Designing a minibinder against a Pseudomonas DnaJ domain protein

The target is a DnaJ domain protein from Pseudomonas, and the sequence used may be just one domain of it.

Target sequence: MDPMGAPWSDKAGYVKDMPLLKDNGWSQITVDNSAGESAVYAKVTDAVGRRAFRHAFVPAGAVFSFAKMDPGLYLLKYKMLNTGCAFASGRILLEETPMGSQIKSSAYKLTLRKLQNRSVPFTRLKDDQF

The site consists of several strands and their adjoining loops. The 89-residue minibinder meets it with two helices, a short strand and nearby loops.

Starting binder: GPFDPRRARRLLAEAERALRRGAGLEEAQRRIAARAPDLVLAYARRRKGARPVPEERSPGDDNDPRELLRRIIGLIRAALREEARRRRR

Here is the predicted structure of the unmutated complex.
């Protein structure tokens, strides 16, 4: 069941009736679950993990992008739906900086792996920390 | 909310001290995140008419707390400089 008590969708996407905030920028956070064995429920939160701005379902084998993110400092939290185990990323800085007549935006990618994330610092969360 | 340069200067000073000491890096990041969420929003709004060019990034490129804090400091300094230019009018 999703956070609203409905069945999970069969496609990657935002969870219906949940907040979709920080949506006035050009940056993005991609959750790459292409090698994952479990669907995940992913949140983008403030950098202290207290308020969630976006909520998405990402099936096993799928890739989902939180698009049009405002620049800012965030966490990505996710829960593996097969086990209930939850994790948080390190802090994610999305920048938008001038580049002549263009703006350099941030396309941040997190790859979820079952076994080993050699350079990815995920912290295991207790249930009340998700 | 509106940009507050006094808060930004205080947070900048705290971040710079943490960087000099090599200690309290996570705490400094957390205080900035909690107290200055709008620094980056004001910056983004000023860029509305520009065309975005994505720069791809990943945790393997940015997992050093010291380097992350340096980048945050750079953003606060940029915001303060931009605010100072606007205030001179």

Initially, the binder's strand and flanking loops form backbone hydrogen bonds with target Ile103, Ser105, Ala107 and Lys109. Helix 2 lies against target Pro71 and Arg91, and helix 3 against target Leu73, Leu93 and Glu95.

Every structure and binding outcome here comes from computation rather than experiment. Changed residues always belong to the binder, and the residues they contact belong to the target. Each step is compared with the current lead, the best design so far.

1. Engineered into the starting binder, lysine in place of both Ala44 and Leu75, glutamate in place of Lys48 and valine in place of Glu56 are predicted to loosen binding greatly. Ala44 originally rests on target Pro71, and Leu75 on Leu93 and Glu95. Burying charges there may be costly, but the variant has no reliable pose to inspect.

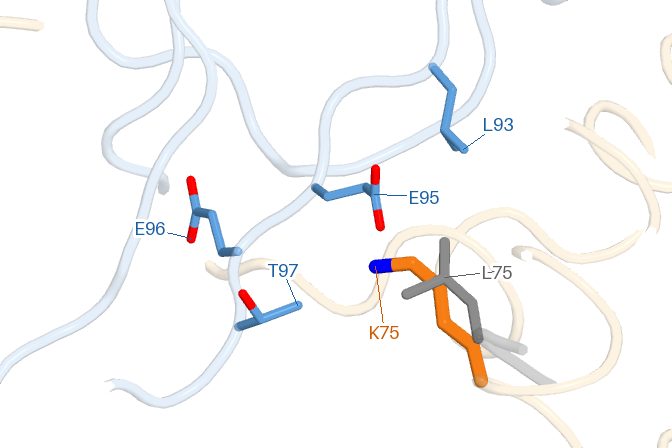
Lysine in place of Leu75 is overlaid on the earlier pose near target Leu93 and Glu95, with the old side chain gray, the new orange and the target blue. Each close-up shows one of several predicted models, with close polar atoms joined by dashes; some don't hold up in repeat predictions, and the text doesn't count them.

2. If leucine in place of Arg47, threonine in place of Pro54 and glutamine in place of Pro59 are engineered in, the target is expected to find this binder a looser partner. Leu47 adds contact with target Pro98, and Thr54 settles against Ala107. Gln59 hydrogen-bonds to the target backbone at Lys109 and Thr111 but gives up proline's contact with Tyr108, a loss that may outweigh the gains.

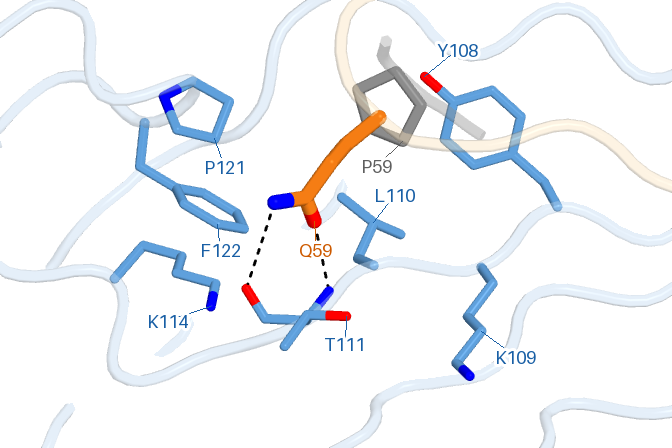
Glutamine in place of Pro59, near target Tyr108, Lys109 and Thr111.

3. Lysine in place of Val40, tryptophan in place of Ala50 and serine in place of both Val53 and Pro54 are flagged for a predicted affinity loss. In the lead, Val40 covers target Pro71 and Gly72, Ala50 meets Ile103, and Val53 lies against Met99 and Gln102. Losing two nonpolar valines could be responsible, though no dependable complex emerges.

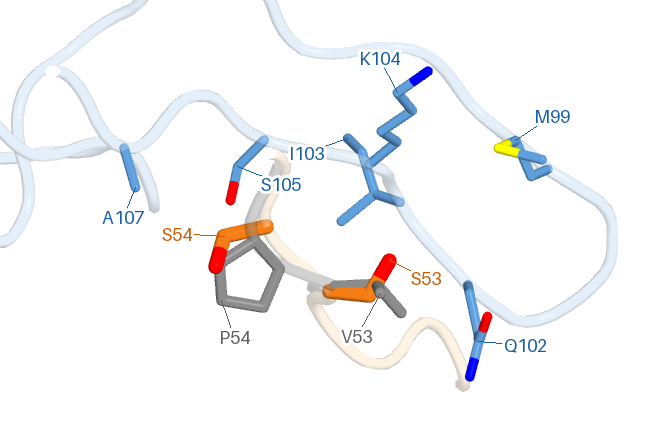
Serine in place of Val53 and Pro54, near target Met99, Gln102 and Ser105.

4. It seems that arginine in place of Lys48 is inconsequential for predicted binding. This loop lysine only grazes target Asn24, and arginine finds no lasting partner. The change is not kept.

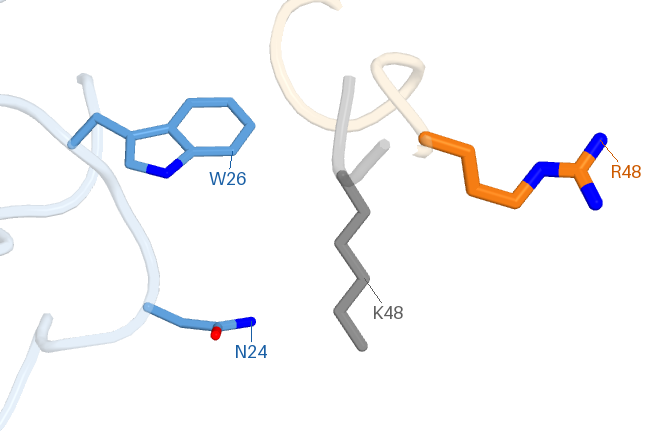
Arginine in place of Lys48, near target Asn24 and Trp26.

5. If we introduce glutamate in place of Tyr43, Arg51 and Leu68, with alanine in place of Lys48, we see much looser predicted binding. The new contacts cannot be assigned. Arg51 bonds to target Ile103 through its backbone, as glutamate also could, so a likelier cost is the charge replacing Leu68 against nonpolar target Leu93.

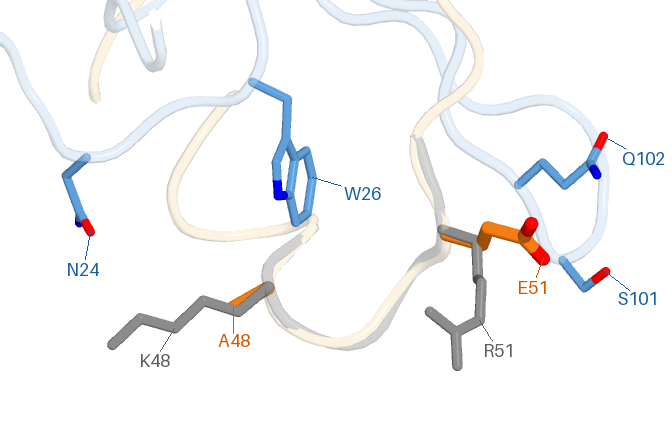
Glutamate in place of Arg51 and alanine in place of Lys48, near target Asn24, Trp26 and Gln102.

6. Next comes valine in place of both Arg30 and Arg57, with proline in place of Arg47. The computed verdict is an improved binder, which becomes the current lead. Val30 settles on target Val48, which arginine only brushes, while Pro47 retains contact with Ile103. Val57 loses a salt bridge to Glu95 but keeps its backbone bonds and its contact with Tyr108. Added nonpolar contact and valine's preference for an extended backbone may both contribute.

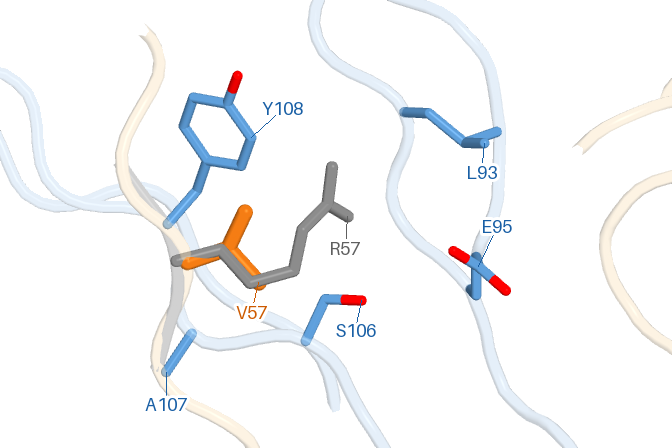
Valine in place of Arg57, near target Glu95, Ala107 and Tyr108.

7. Engineered into the current lead, tyrosine in place of Ala50 and lysine in place of both Arg51 and Leu75 loosen modelled binding. Tyr50 gains packing against target Ser101 and Ile103, and Lys51 adds a backbone bond to Ser101. However, Lys75 loses leucine's hold on Leu93 and Glu95, plausibly the greater effect. Binder Gln29 and Val53 also lose contact with Arg91 and Met99, respectively.

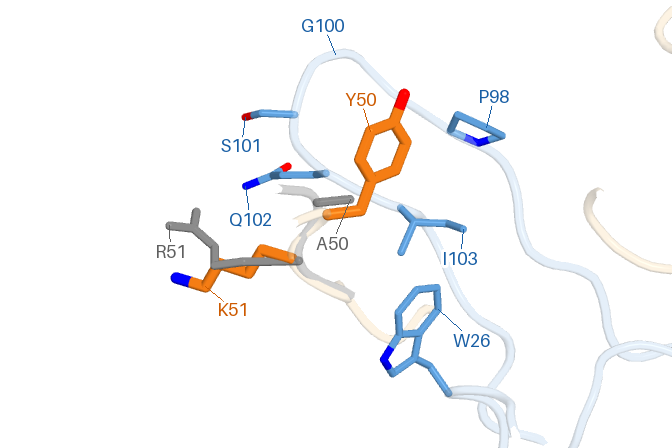
Tyrosine in place of Ala50 and lysine in place of Arg51, near target Ser101 and Ile103.

8. With glutamate in place of Gln29, Leu41 and Pro52, the target is expected to find the binder a far looser partner. In the lead, these residues respectively hydrogen-bond to target Arg91, touch Pro71 and rest on Trp26. No trustworthy pose results, perhaps because two nonpolar contacts become charged, one near acidic target Asp70.

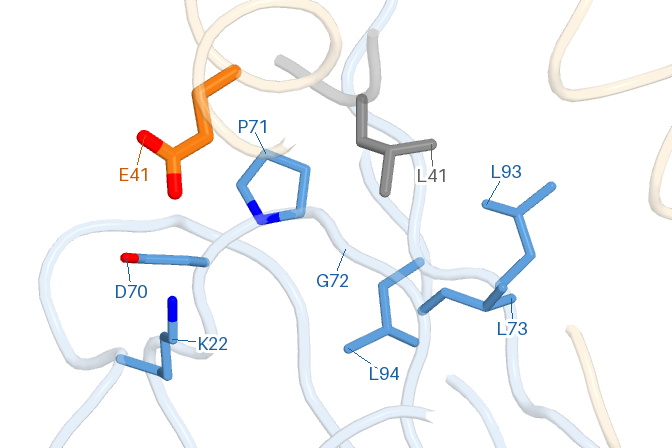
Glutamate in place of Leu41, overlaid on the earlier pose near target Asp70 and Pro71.

9. Glutamate in place of Arg46, serine in place of Pro54, phenylalanine in place of Glu55 and isoleucine in place of Leu75 are flagged for a large predicted affinity loss. At stake are Arg46's contacts with target Asn24 and Trp26, Glu55's salt bridge to Lys104, and Leu75's fit against Leu93. Phenylalanine cannot form that bridge, but without a credible pose the cause stays open.

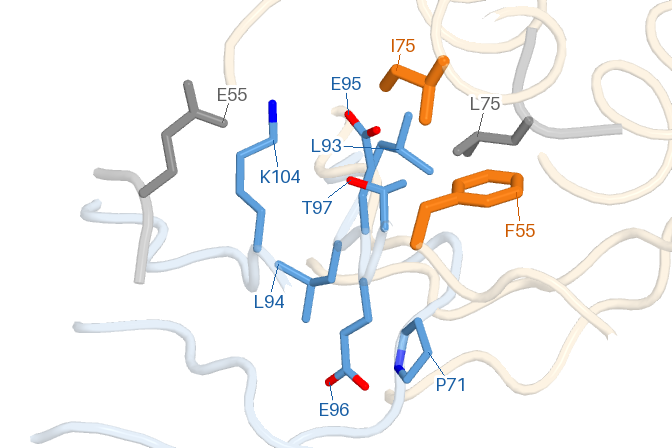
Phenylalanine in place of Glu55 and isoleucine in place of Leu75, overlaid on the earlier pose near target Leu93, Glu95 and Lys104.

10. Phenylalanine in place of Pro37 seems to make little difference to computed binding. Where proline has no regular partner, the aromatic ring reaches target Pro71, Gly72 and Leu93. Losses elsewhere, including binder Val57's backbone bond to Lys109 and Leu68's contact with Leu73, may cancel the gain. Proline stays.

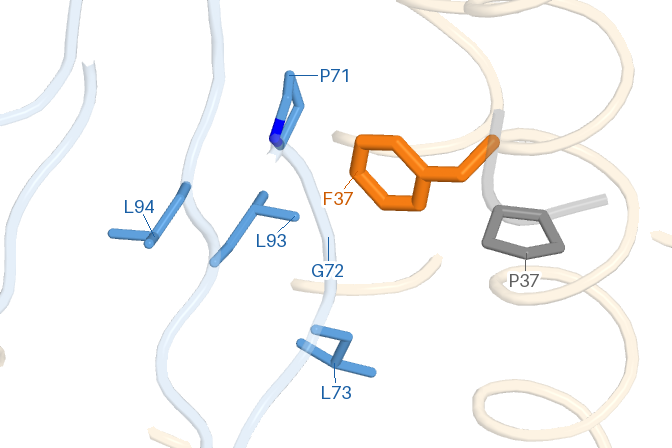
Phenylalanine in place of Pro37, near target Pro71, Gly72 and Leu93.

11. If we introduce histidine in place of Glu26, leucine in place of Ala42, isoleucine in place of Glu55 and phenylalanine in place of Leu75, we see much weaker predicted binding. The two glutamates form salt bridges with target Arg91 and Lys104. Removing both is a plausible cause, although the variant's placement is too uncertain to tell.

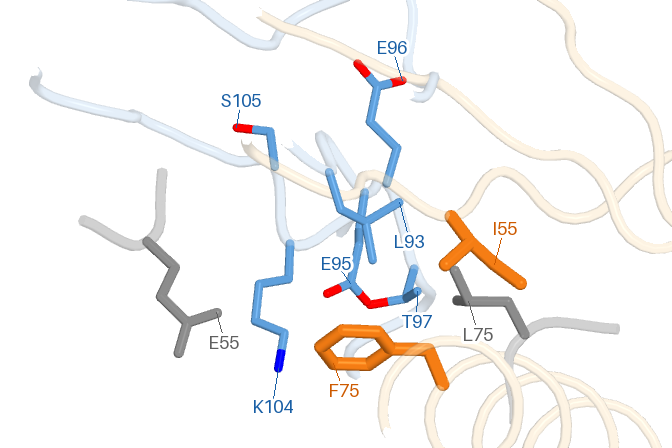
Isoleucine in place of Glu55 and phenylalanine in place of Leu75, overlaid on the earlier pose near target Leu93, Glu95 and Lys104.

12. Consider leucine in place of Ala44, arginine in place of Pro47 and methionine in place of both Ser58 and Leu75. The computed verdict is a better binder, and all four changes carry forward. Ala44 scarcely reaches target Ile103, whereas Leu44 nestles among Trp26, Glu96, Pro98 and Ile103. The restored Arg47 trades Ile103 for Pro98 and a hydrogen bond to the Gly100 backbone. Met75 leaves Leu93 to lie along Glu95, Glu96 and Thr97, while position 58 remains peripheral. Filling the space around position 44 is an appealing explanation, but no change is isolated.

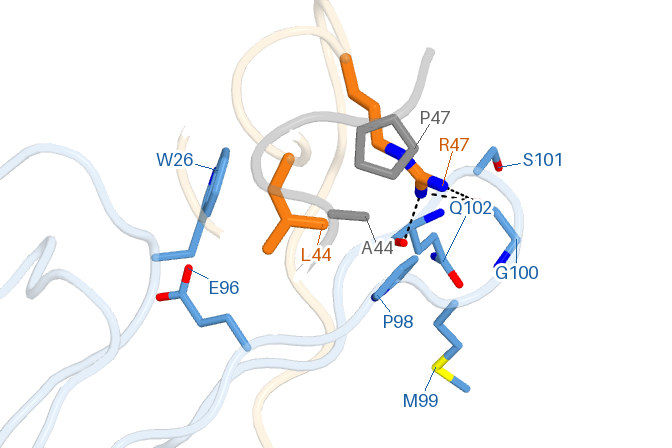
Leucine in place of Ala44 and arginine in place of Pro47, near target Trp26, Pro98 and Gly100.

13. Engineered into the current lead, glutamine in place of Met75 loosens predicted binding. Glutamine still touches target Glu95 and Thr97, but exchanges packing against Glu96 for a hydrogen bond to its backbone. That bond probably fails to repay the cost of stripping water from the amide.

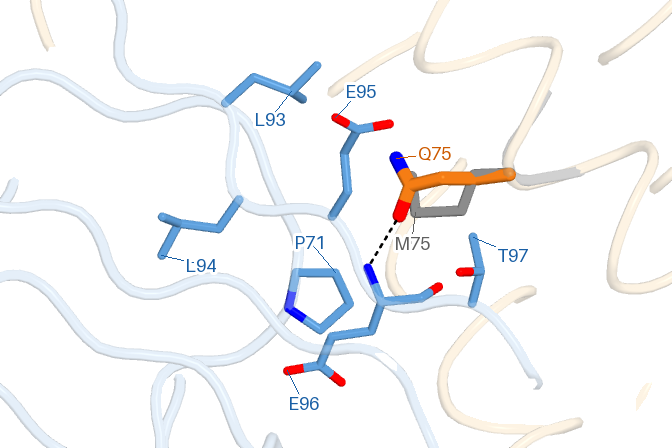
Glutamine in place of Met75, near target Glu95, Glu96 and Thr97.

14. With leucine in place of Gln29, the target is expected to find the binder a far tighter partner, and this becomes the current lead. Both side chains reach target Leu73 from helix 2, but leucine probably suits that nonpolar surface better. Binder Leu68 also gains contact with Leu73, and the backbone of binder Asn63 bonds to Arg91, while some packing against target Asn24 and Thr97 is lost.

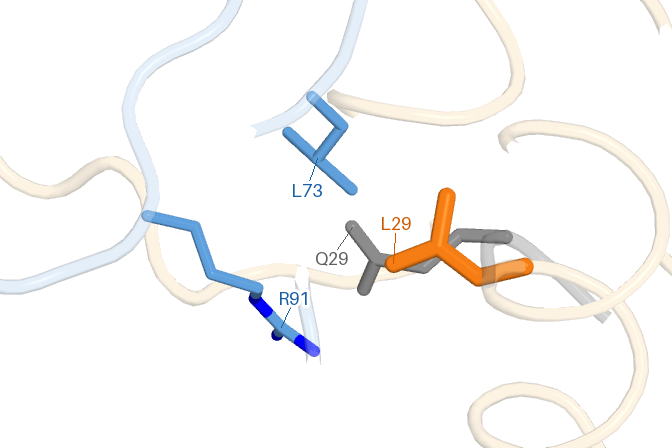
Leucine in place of Gln29, near target Leu73 and Arg91.

15. Lysine in place of both Glu26 and Pro65, with phenylalanine in place of both Glu55 and Glu56, is flagged for a large predicted affinity loss. Glu56 and Pro65 hardly engage the target, so suspicion falls on the lost salt bridges from positions 26 and 55. Lys26 might also repel target Arg91, though no reliable structure shows this.

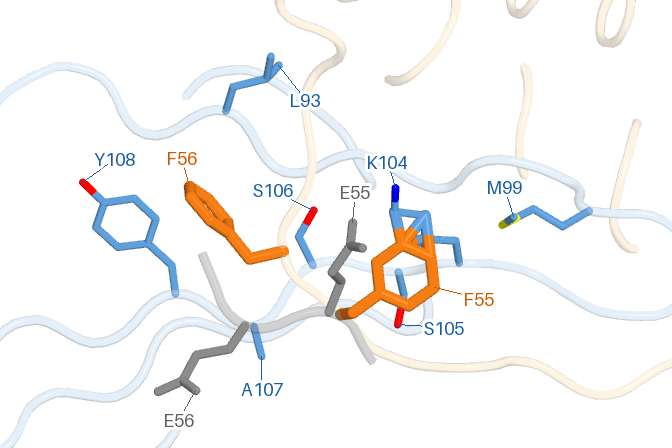
Phenylalanine in place of Glu55 and Glu56, near target Lys104 and Ala107.

16. Aspartate in place of Leu41, methionine in place of Leu44 and glycine in place of Ala78 seem strongly unfavorable to modelled binding. Leu41 lies against target Asn24, Trp26 and Asp70, whereas Asp41 brings a like charge close to Asp70. Met44 retains only Glu96 among leucine's partners, and Gly78 loses a faint touch on Thr97 and Pro98. Repulsion, poorer packing and a more flexible helix could all contribute.

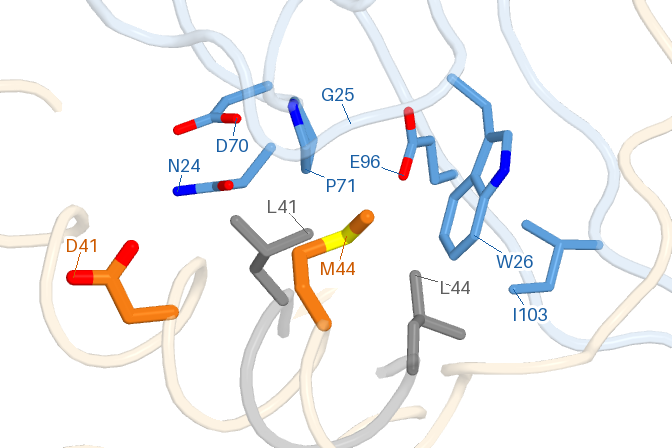
Methionine in place of Leu44 and aspartate in place of Leu41, near target Trp26, Asp70 and Glu96.

17. If we introduce tyrosine in place of Pro54, we see roughly steady predicted binding, and the lead stands. Proline skims target Ser105 and Ala107. Tyrosine rests on both, reaches Ser27 and Gln28, and hydrogen-bonds to the Trp26 backbone, while binder Leu41 loses Trp26. The contacts do not clearly explain why nothing is gained.

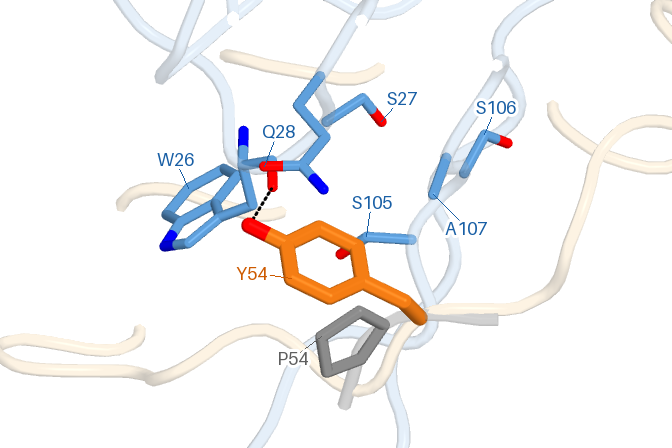
Tyrosine in place of Pro54, near target Trp26, Ser27 and Gln28.

The best design overall comes from step 14 and is predicted to bind far better than the start. It differs by Leu29, Val30, Leu44, Val57, Met58 and Met75.

Final binder: GPFDPRRARRLLAEAERALRRGAGLEEALVRIAARAPDLVLAYLRRRKGARPVPEEVMPGDDNDPRELLRRIIGMIRAALREEARRRRR

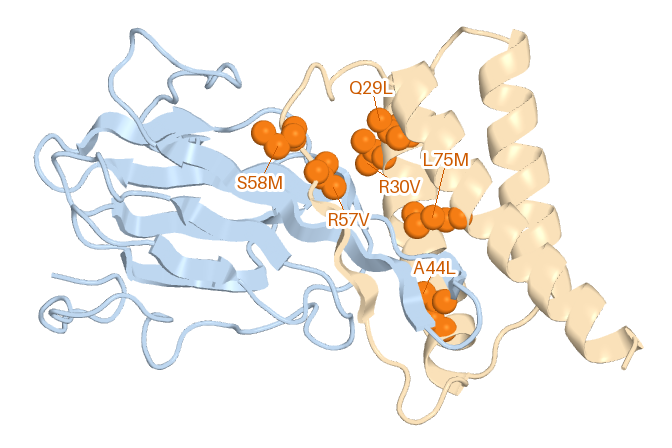
The final complex, with the target pale blue, the binder pale orange and side chains that differ from the start as orange spheres.

The predictions favor a nonpolar face on binder helix 2: Leu29 against target Leu73, Val30 against Val48, and Leu41 and Leu44 around Trp26. On helix 3, they favor Leu68 against target Leu73 and Leu93, with Met75 along Glu95. The preferences at positions 29 and 75 are best supported, since each nonpolar residue outperforms glutamine in a single change. The others are inferred from grouped changes.

The favored designs also keep the binder strand paired with target Ile103 through Ala107, with Pro52 on target Trp26 and Val53 on Met99. Binder Glu26 and Glu55 stay acidic, opposite target Arg91 and Lys104. The predictions argue against charging the nonpolar contacts, placing an acid beside target Asp70 or removing those two salt bridges. Aromatic rings at binder positions 37 and 54 add contacts without a clear predicted benefit.